A protein surface that mixes oily side chains with charged ones sets a binder a double task: it must shield the nonpolar groups from water without stranding the polar ones. The target here, a plasmid stabilization protein from Bacteroidota, offers such a site, with aromatic and aliphatic residues set among lysines on helices beside a short strand.

Target sequence: MQVIWTESAKLALKEIYNYYKRKASVKVAQKIRLNIFSSTKHLDKQPKMGHVEELLEDKEFEYRYLVEGNYKIIYFIKNKSVFIATVFDTRQSPEKLKKKI

The starting design is a 93-residue minibinder: MSERERLEKRRDEIEERMLELMFILGDDEDDDNFNIMNYIFQSEDDETLDKHFREFARRNAKGFSDPENEDEVEELRELLKELREVNEKLARL

In silico complex, binder last:
């Protein structure tokens, strides 16, 4: 099953990268980006390994998530593909996730 | 640990290191790089793997030609060779 990063998810990861590049270092930013991207690697063969995201249960798709550090990687399955919807900083209010989706 | 399990573990190690190097060599502003990297590691045959890797290298020629990245480029190419060998061995099991 193909894993596809949506434009929203790519932007979210880029913003996280730039945040840590500025706040800490390029090396730290690179490691965090690598860890988030790598956490999605096995979704091609195990698309249901993530937990169902109950905050989004009334949305169009069955959203699921993986946890990597302080981040939820929000995804859904459509047309036999896995779509990475966004990367959400769990230190923010959960209402921001509902608003973003 | 069985031979299959040993090869699968080594493949995971190779792929993780390759991903790290590809992020170093790749242009952060090229949105297609995420998809190409996924295609590389979802490839189940060497022809498809090589096709996607050549596309990645072509799109990121600046990183690949930068003298400061020479060691990273060499390591990435050696890892790709080893990945193909591991995949071939796994296919024969």
């Amino acid at each position: 099953m193909q894993v596809i990063w949506t434009e929203s998810a790519k932007l979210a990861l880029k913003e996280i990268y730039n945040y840590y590049k500025r706040k800490a270092s390029v090396k730290v930013a690179q490691k965090i980006r690598l860890n988030i991207f790598s956490s999605t690697k096995h979704l091609d063969k195990q698309p249901k390994m993530g937990h169902v995201e109950e905050l989004l249960e009334d949305k169009e798709f069955e959203y699921r998530y993986l946890v990597e550090g302080n981040y939820k990687i929000i995804y859904f399955i459509k047309n036999k593909s896995v779509f990475i919807a966004t990367v959400f900083d769990t230190r923010q209010s959960p209402e921001k996730l509902k608003k973003k989706i | 640990m069985s031979e299959r399990e040993r090869l699968e573990k080594r493949r995971d190690e190779i792929e993780e290191r390759m991903l790290e190097l590809m992020f170093i060599l790749g242009d952060d502003e090229d949105d297609d790089n995420f998809n190409i990297m996924n295609y590389i590691f979802q490839s189940e045959d060497d022809e498809t793997l090589d096709k996607h890797f050549r596309e990645f290298a072509r799109r990121n020629a600046k990183g690949f030609s930068d003298p400061e990245n020479e060691d990273e480029v060499e390591e990435l190419r050696e890892l790709l060779k080893e990945l193909r060998e591991v995949n071939e061995k796994l296919a024969r099991l």

All structures and outcomes described here are computed predictions, and none has been checked by experiment. Each variant makes one substitution in the incumbent, the best binder so far, and is compared with it.

What happens when leucine 19, in the binder's first helix, is changed to histidine?

Prediction: The substitution is predicted to destabilize the complex, so the incumbent stays. Leu19 rests against the target's Leu34, Phe37 and Ser38, whereas the histidine variant cannot be placed reliably. A polar ring probably suits this largely nonpolar patch poorly.

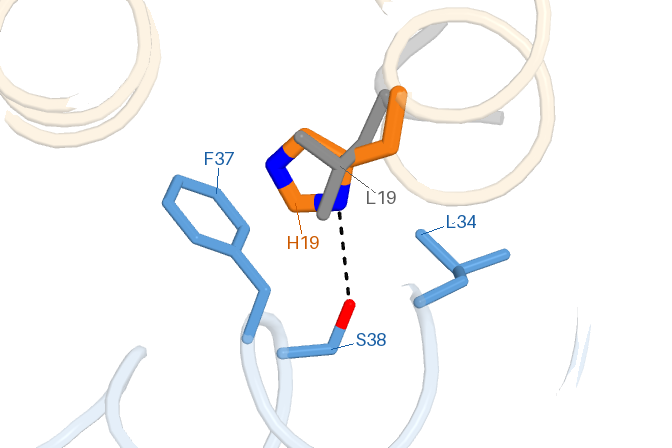
Leucine 19 to histidine, with the old side chain in gray, the new one in orange and target residues Leu34, Phe37 and Ser38 in blue. Dashes in these pictures mark polar contacts in a single prediction; the text goes by what most predictions agree on, which may be fewer bonds.

How does glutamine 42 to isoleucine, in the second helix, fare?

Prediction: It is predicted to destabilize the complex greatly and is dropped. Gln42 lies against the target's Gln2 and Asp44 and hydrogen-bonds to the backbone of its Val3. An isoleucine side chain cannot form that bond, which may be why the variant finds no convincing binding position.

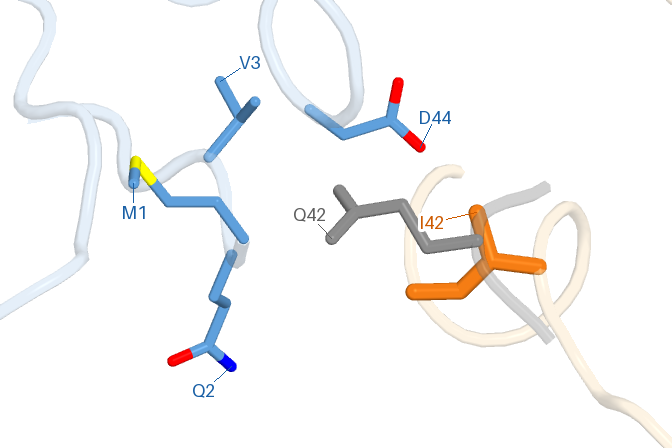
Glutamine 42 to isoleucine, laid onto the earlier design's pose, beside target Met1, Gln2, Val3 and Asp44.

What is the effect of methionine 37 to leucine, also in the second helix?

Prediction: Stability is predicted to stay about the same, and methionine is retained. Both side chains touch the target's Phe37, suggesting that either medium-sized hydrophobic residue can serve here.

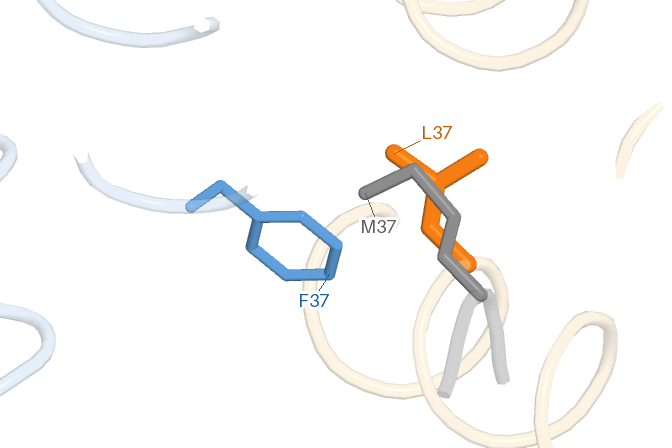
Binder methionine 37 to leucine, next to target Phe37.

In the first helix, what follows from phenylalanine 23 to methionine?

Prediction: This variant is predicted to destabilize the complex and is set aside. Phe23 sits against the target's Arg33, Leu34 and Phe37; with methionine, the binder's placement becomes uncertain. A flexible chain may cover this surface less well than a broad, rigid ring.

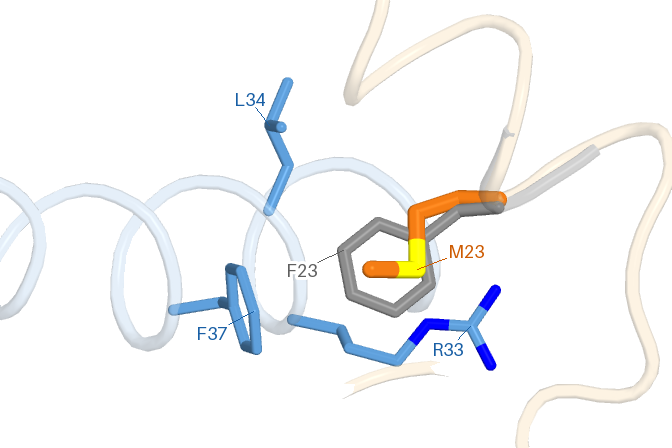
Phenylalanine 23 to methionine, superimposed on the earlier design's pose, with target Arg33, Leu34 and Phe37.

What does glutamate 29 to aspartate do in the loop between these helices?

Prediction: Little change in stability is predicted, so the incumbent stands. Glu29 only grazes the target's Lys14, while Asp29 forms a salt bridge with it. Meanwhile, binder Phe23 loses contact with target Leu34. The gain and loss may cancel, or both may be minor.

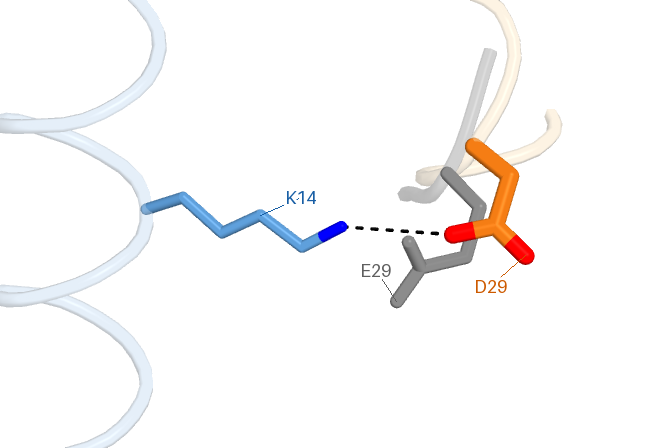
Glutamate 29 to aspartate, near target Lys14.

How does the complex respond to asparagine 38 to aspartate in the binder's second helix?

Prediction: Strong destabilization is predicted, and asparagine stays. Asn38 lies against the target's Phe37, but no dependable arrangement emerges for the variant. Since the side chains are nearly the same size, the likely cause is chemical: aspartate brings a charge next to a nonpolar ring and lacks the amide's hydrogen-bond donor.

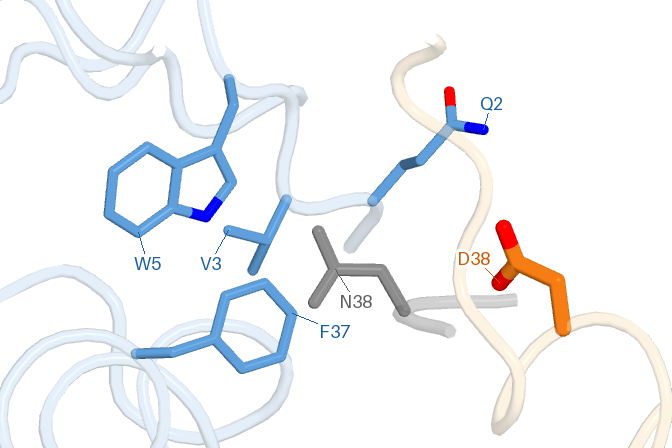
Asparagine 38 to aspartate, laid onto the earlier design's pose, with target Gln2, Val3, Trp5 and Phe37.

What about glutamate 44 to alanine, in the loop after the second helix?

Prediction: The complex is predicted to be about as stable as before, and the substitution is not adopted. Neither residue keeps a lasting contact with the target, so this charge appears to matter little.

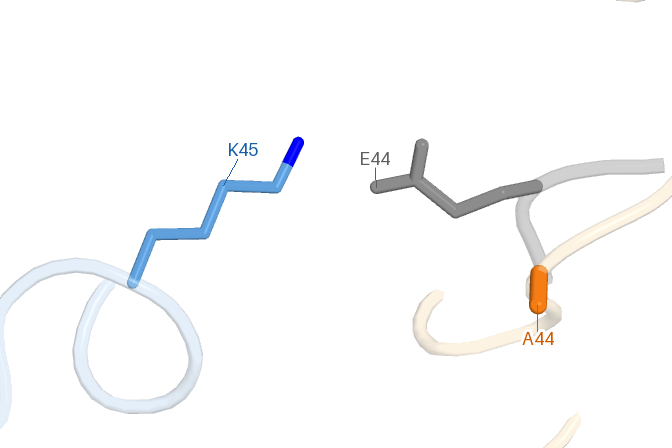
Glutamate 44 to alanine, shown with target Lys45.

What comes of changing the binder's methionine 37 to phenylalanine?

Prediction: The change is predicted to destabilize the complex severely, leaving the incumbent in place. Met37 contacts the target's Phe37, while the variant has no well-defined bound position. Given that leucine is tolerated, the ring's bulk or rigidity is the probable obstacle.

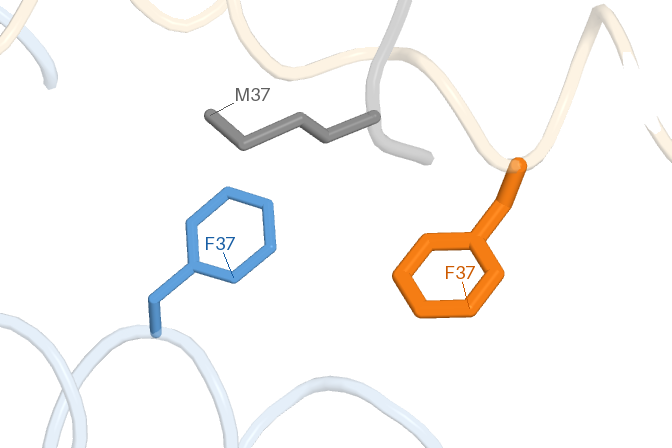
Binder methionine 37 to phenylalanine, superimposed on the earlier design's pose, beside target Phe37.

How does glutamate 16 to tyrosine, in the first helix, compare with the incumbent?

Prediction: It is predicted to stabilize the complex greatly, and this variant becomes the incumbent. Glu16 hardly reaches the target's Leu34. Tyr16 settles against target Leu34 and Ser38 and hydrogen-bonds to the neighbouring Asn35. Tyrosine plausibly suits this mixed surface because it combines a ring for covering nonpolar atoms with a hydroxyl for a polar partner.

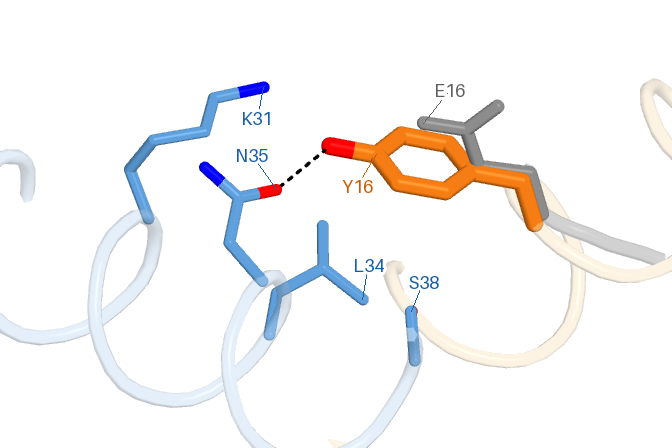
Glutamate 16 to tyrosine, with target Lys31, Leu34, Asn35 and Ser38.

At the same position, what results from tyrosine 16 to asparagine?

Prediction: A large destabilization is predicted, so Tyr16 carries forward. Asn16 hydrogen-bonds to the target's Lys41 but gives up tyrosine's contacts with target Leu34, Asn35 and Ser38. A short polar side chain apparently cannot replace the ring's reach and packing.

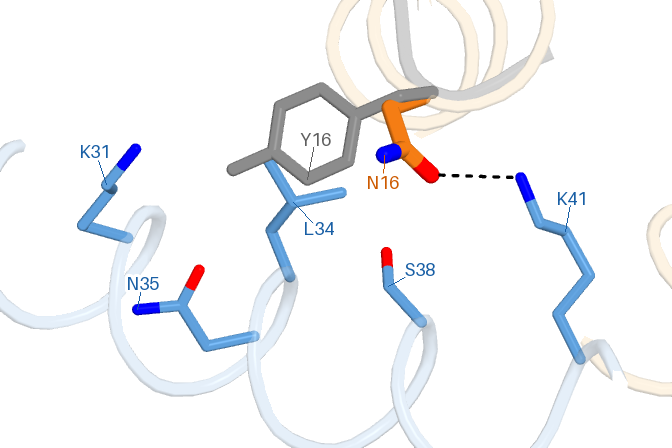
Tyrosine 16 to asparagine, with target Lys31, Leu34, Asn35, Ser38 and Lys41.

With Tyr16 in the binder, what does glutamate 29 to aspartate do?

Prediction: Again stability is predicted to be essentially unchanged, and Glu29 remains. This time glutamate makes the salt bridge to the target's Lys14 and aspartate merely brushes it. Gaining or losing that bridge gives a similar result, which suggests it contributes little.

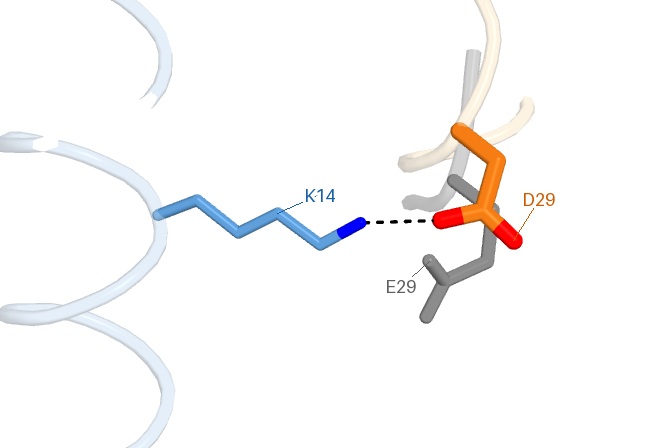
Glutamate 29 to aspartate, beside target Lys14.

What happens with phenylalanine 34 to leucine in the binder's second helix?

Prediction: Leucine is predicted to stabilize the complex substantially, and it joins Tyr16 in the new incumbent. Both side chains contact the target's Trp5, Lys10, Leu13 and Phe37, so these partners alone do not explain the gain. Elsewhere, binder Asp32 gains a salt bridge to target Lys10 and binder Asn35 meets target Trp5, while binder Leu19 loses touch with target Leu34 and Ser38. The smaller residue may let the second helix seat more favorably.

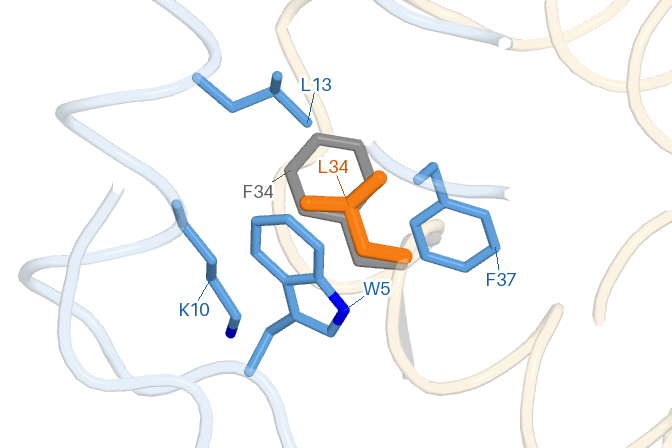
Phenylalanine 34 to leucine, among target Trp5, Lys10, Leu13 and Phe37.

How does the binder fare with methionine 37 to tyrosine?

Prediction: The substitution is predicted to destabilize the complex and is not kept. Tyr37 touches the target's Phe37 as methionine does, and binder Leu19 regains target Leu34, so the contacts offer no clear cause. Together with the phenylalanine result, this suggests that aromatic rings fit poorly at binder position 37.

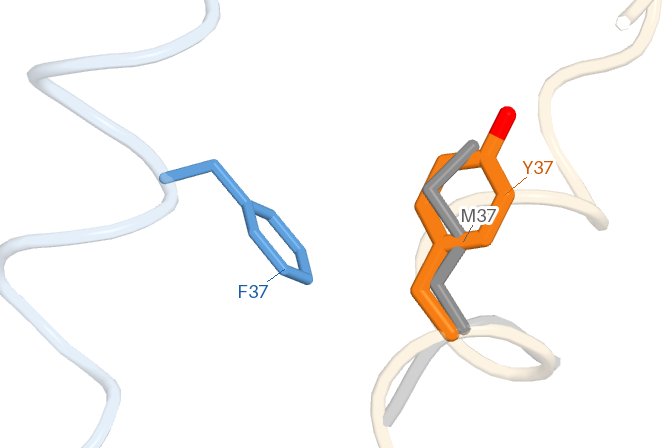
Binder methionine 37 to tyrosine, next to target Phe37.

Back in the first helix, what is the effect of phenylalanine 23 to leucine?

Prediction: The complex is predicted to be strongly destabilized, so Phe23 stays. Leu23 still meets the target's Arg33 and Leu34, and a backbone hydrogen bond forms to that arginine, but the contact with target Phe37 disappears. Binder Leu19 recovers target Leu34 and Ser38 without making up the difference. As with methionine, the missing ring seems to be the cost.

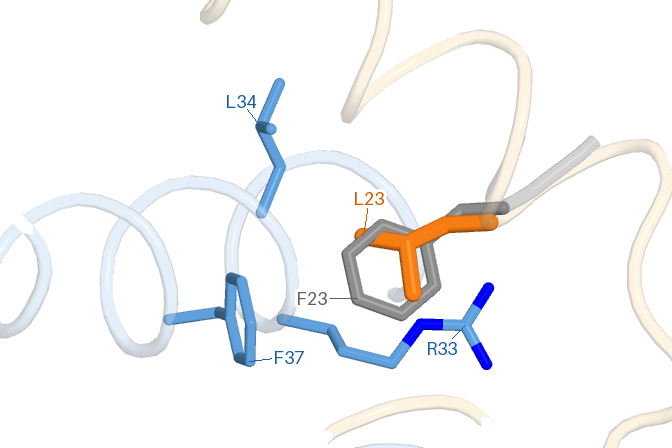
Phenylalanine 23 to leucine, with target Arg33, Leu34 and Phe37.

What follows from leucine 19 to alanine, one helical turn away?

Prediction: Alanine is predicted to stabilize the complex, making this variant the incumbent. By this stage Leu19 lies against the target's Phe37 and Lys41. Ala19 keeps only the Phe37 contact, and binder Phe41 now reaches that same target ring. Trimming the side chain may make room for closer packing, which would also fit the poor result with bulky histidine.

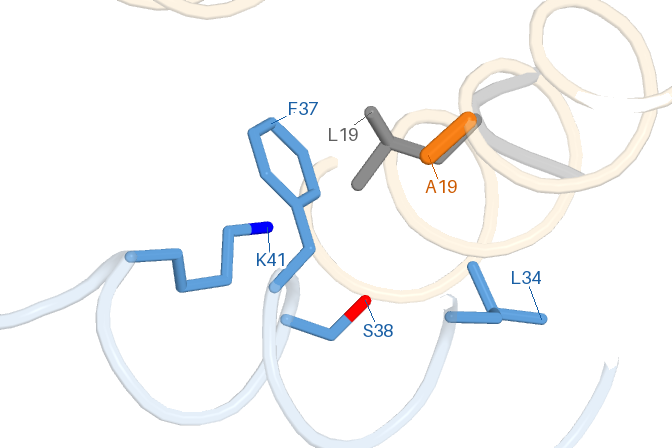
Leucine 19 to alanine, with target Leu34, Phe37, Ser38 and Lys41.

What does aspartate 31 to glutamate do near the start of the second helix?

Prediction: No appreciable change in stability is predicted, and Asp31 is retained. Both residues rest on the target's Lys10, but glutamate loses the salt bridge to target Lys14 and approaches the like charge of target Glu7. These shifts look unfavorable, yet water may screen such charges enough to blunt them.

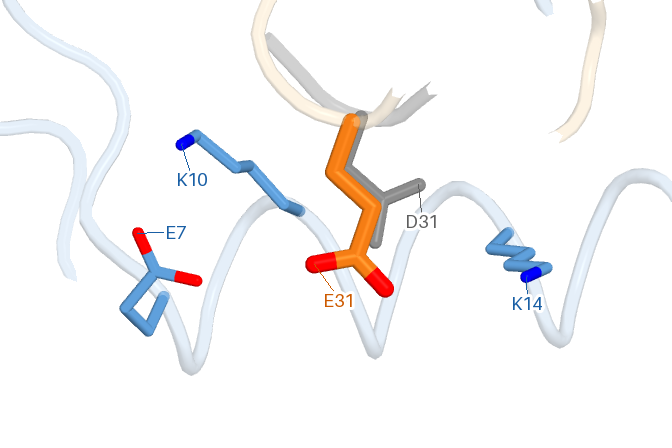
Aspartate 31 to glutamate, with target Glu7, Lys10 and Lys14.

The best design overall combines glutamate 16 to tyrosine, phenylalanine 34 to leucine and leucine 19 to alanine. It is predicted to form a far more stable complex than the starting design, and its interface is modelled with confidence.

Final sequence: MSERERLEKRRDEIEYRMAELMFILGDDEDDDNLNIMNYIFQSEDDETLDKHFREFARRNAKGFSDPENEDEVEELRELLKELREVNEKLARL

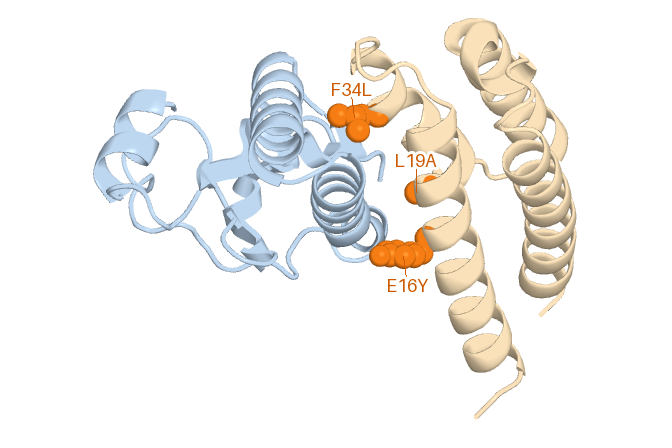
The whole final complex, with the target in pale blue, the binder in pale orange and the side chains that differ from the start as orange spheres.

The predictions favor a binder that surrounds the target's Phe37 with carefully sized side chains. On the binder, that means an aromatic ring at 23, a small residue at 19, leucine over phenylalanine at 34, and methionine or leucine at 37, with Phe41 joining the cluster. Beside this core, they favor tyrosine at 16, covering target Leu34 and Ser38 and bonding to target Asn35. They also favor the neutral amides Asn38 and Gln42, which both hydrogen-bond to the backbone of target Val3 in the final model.

Acidic binder residues pair with the target's Lys10, Lys14, Arg33 and Lys41, although either acid serves at binder positions 29 and 31. The binder choices predicted to weaken the complex are glutamate or asparagine at 16, histidine at 19, methionine or leucine at 23, aromatic rings at 37, aspartate at 38 and isoleucine at 42.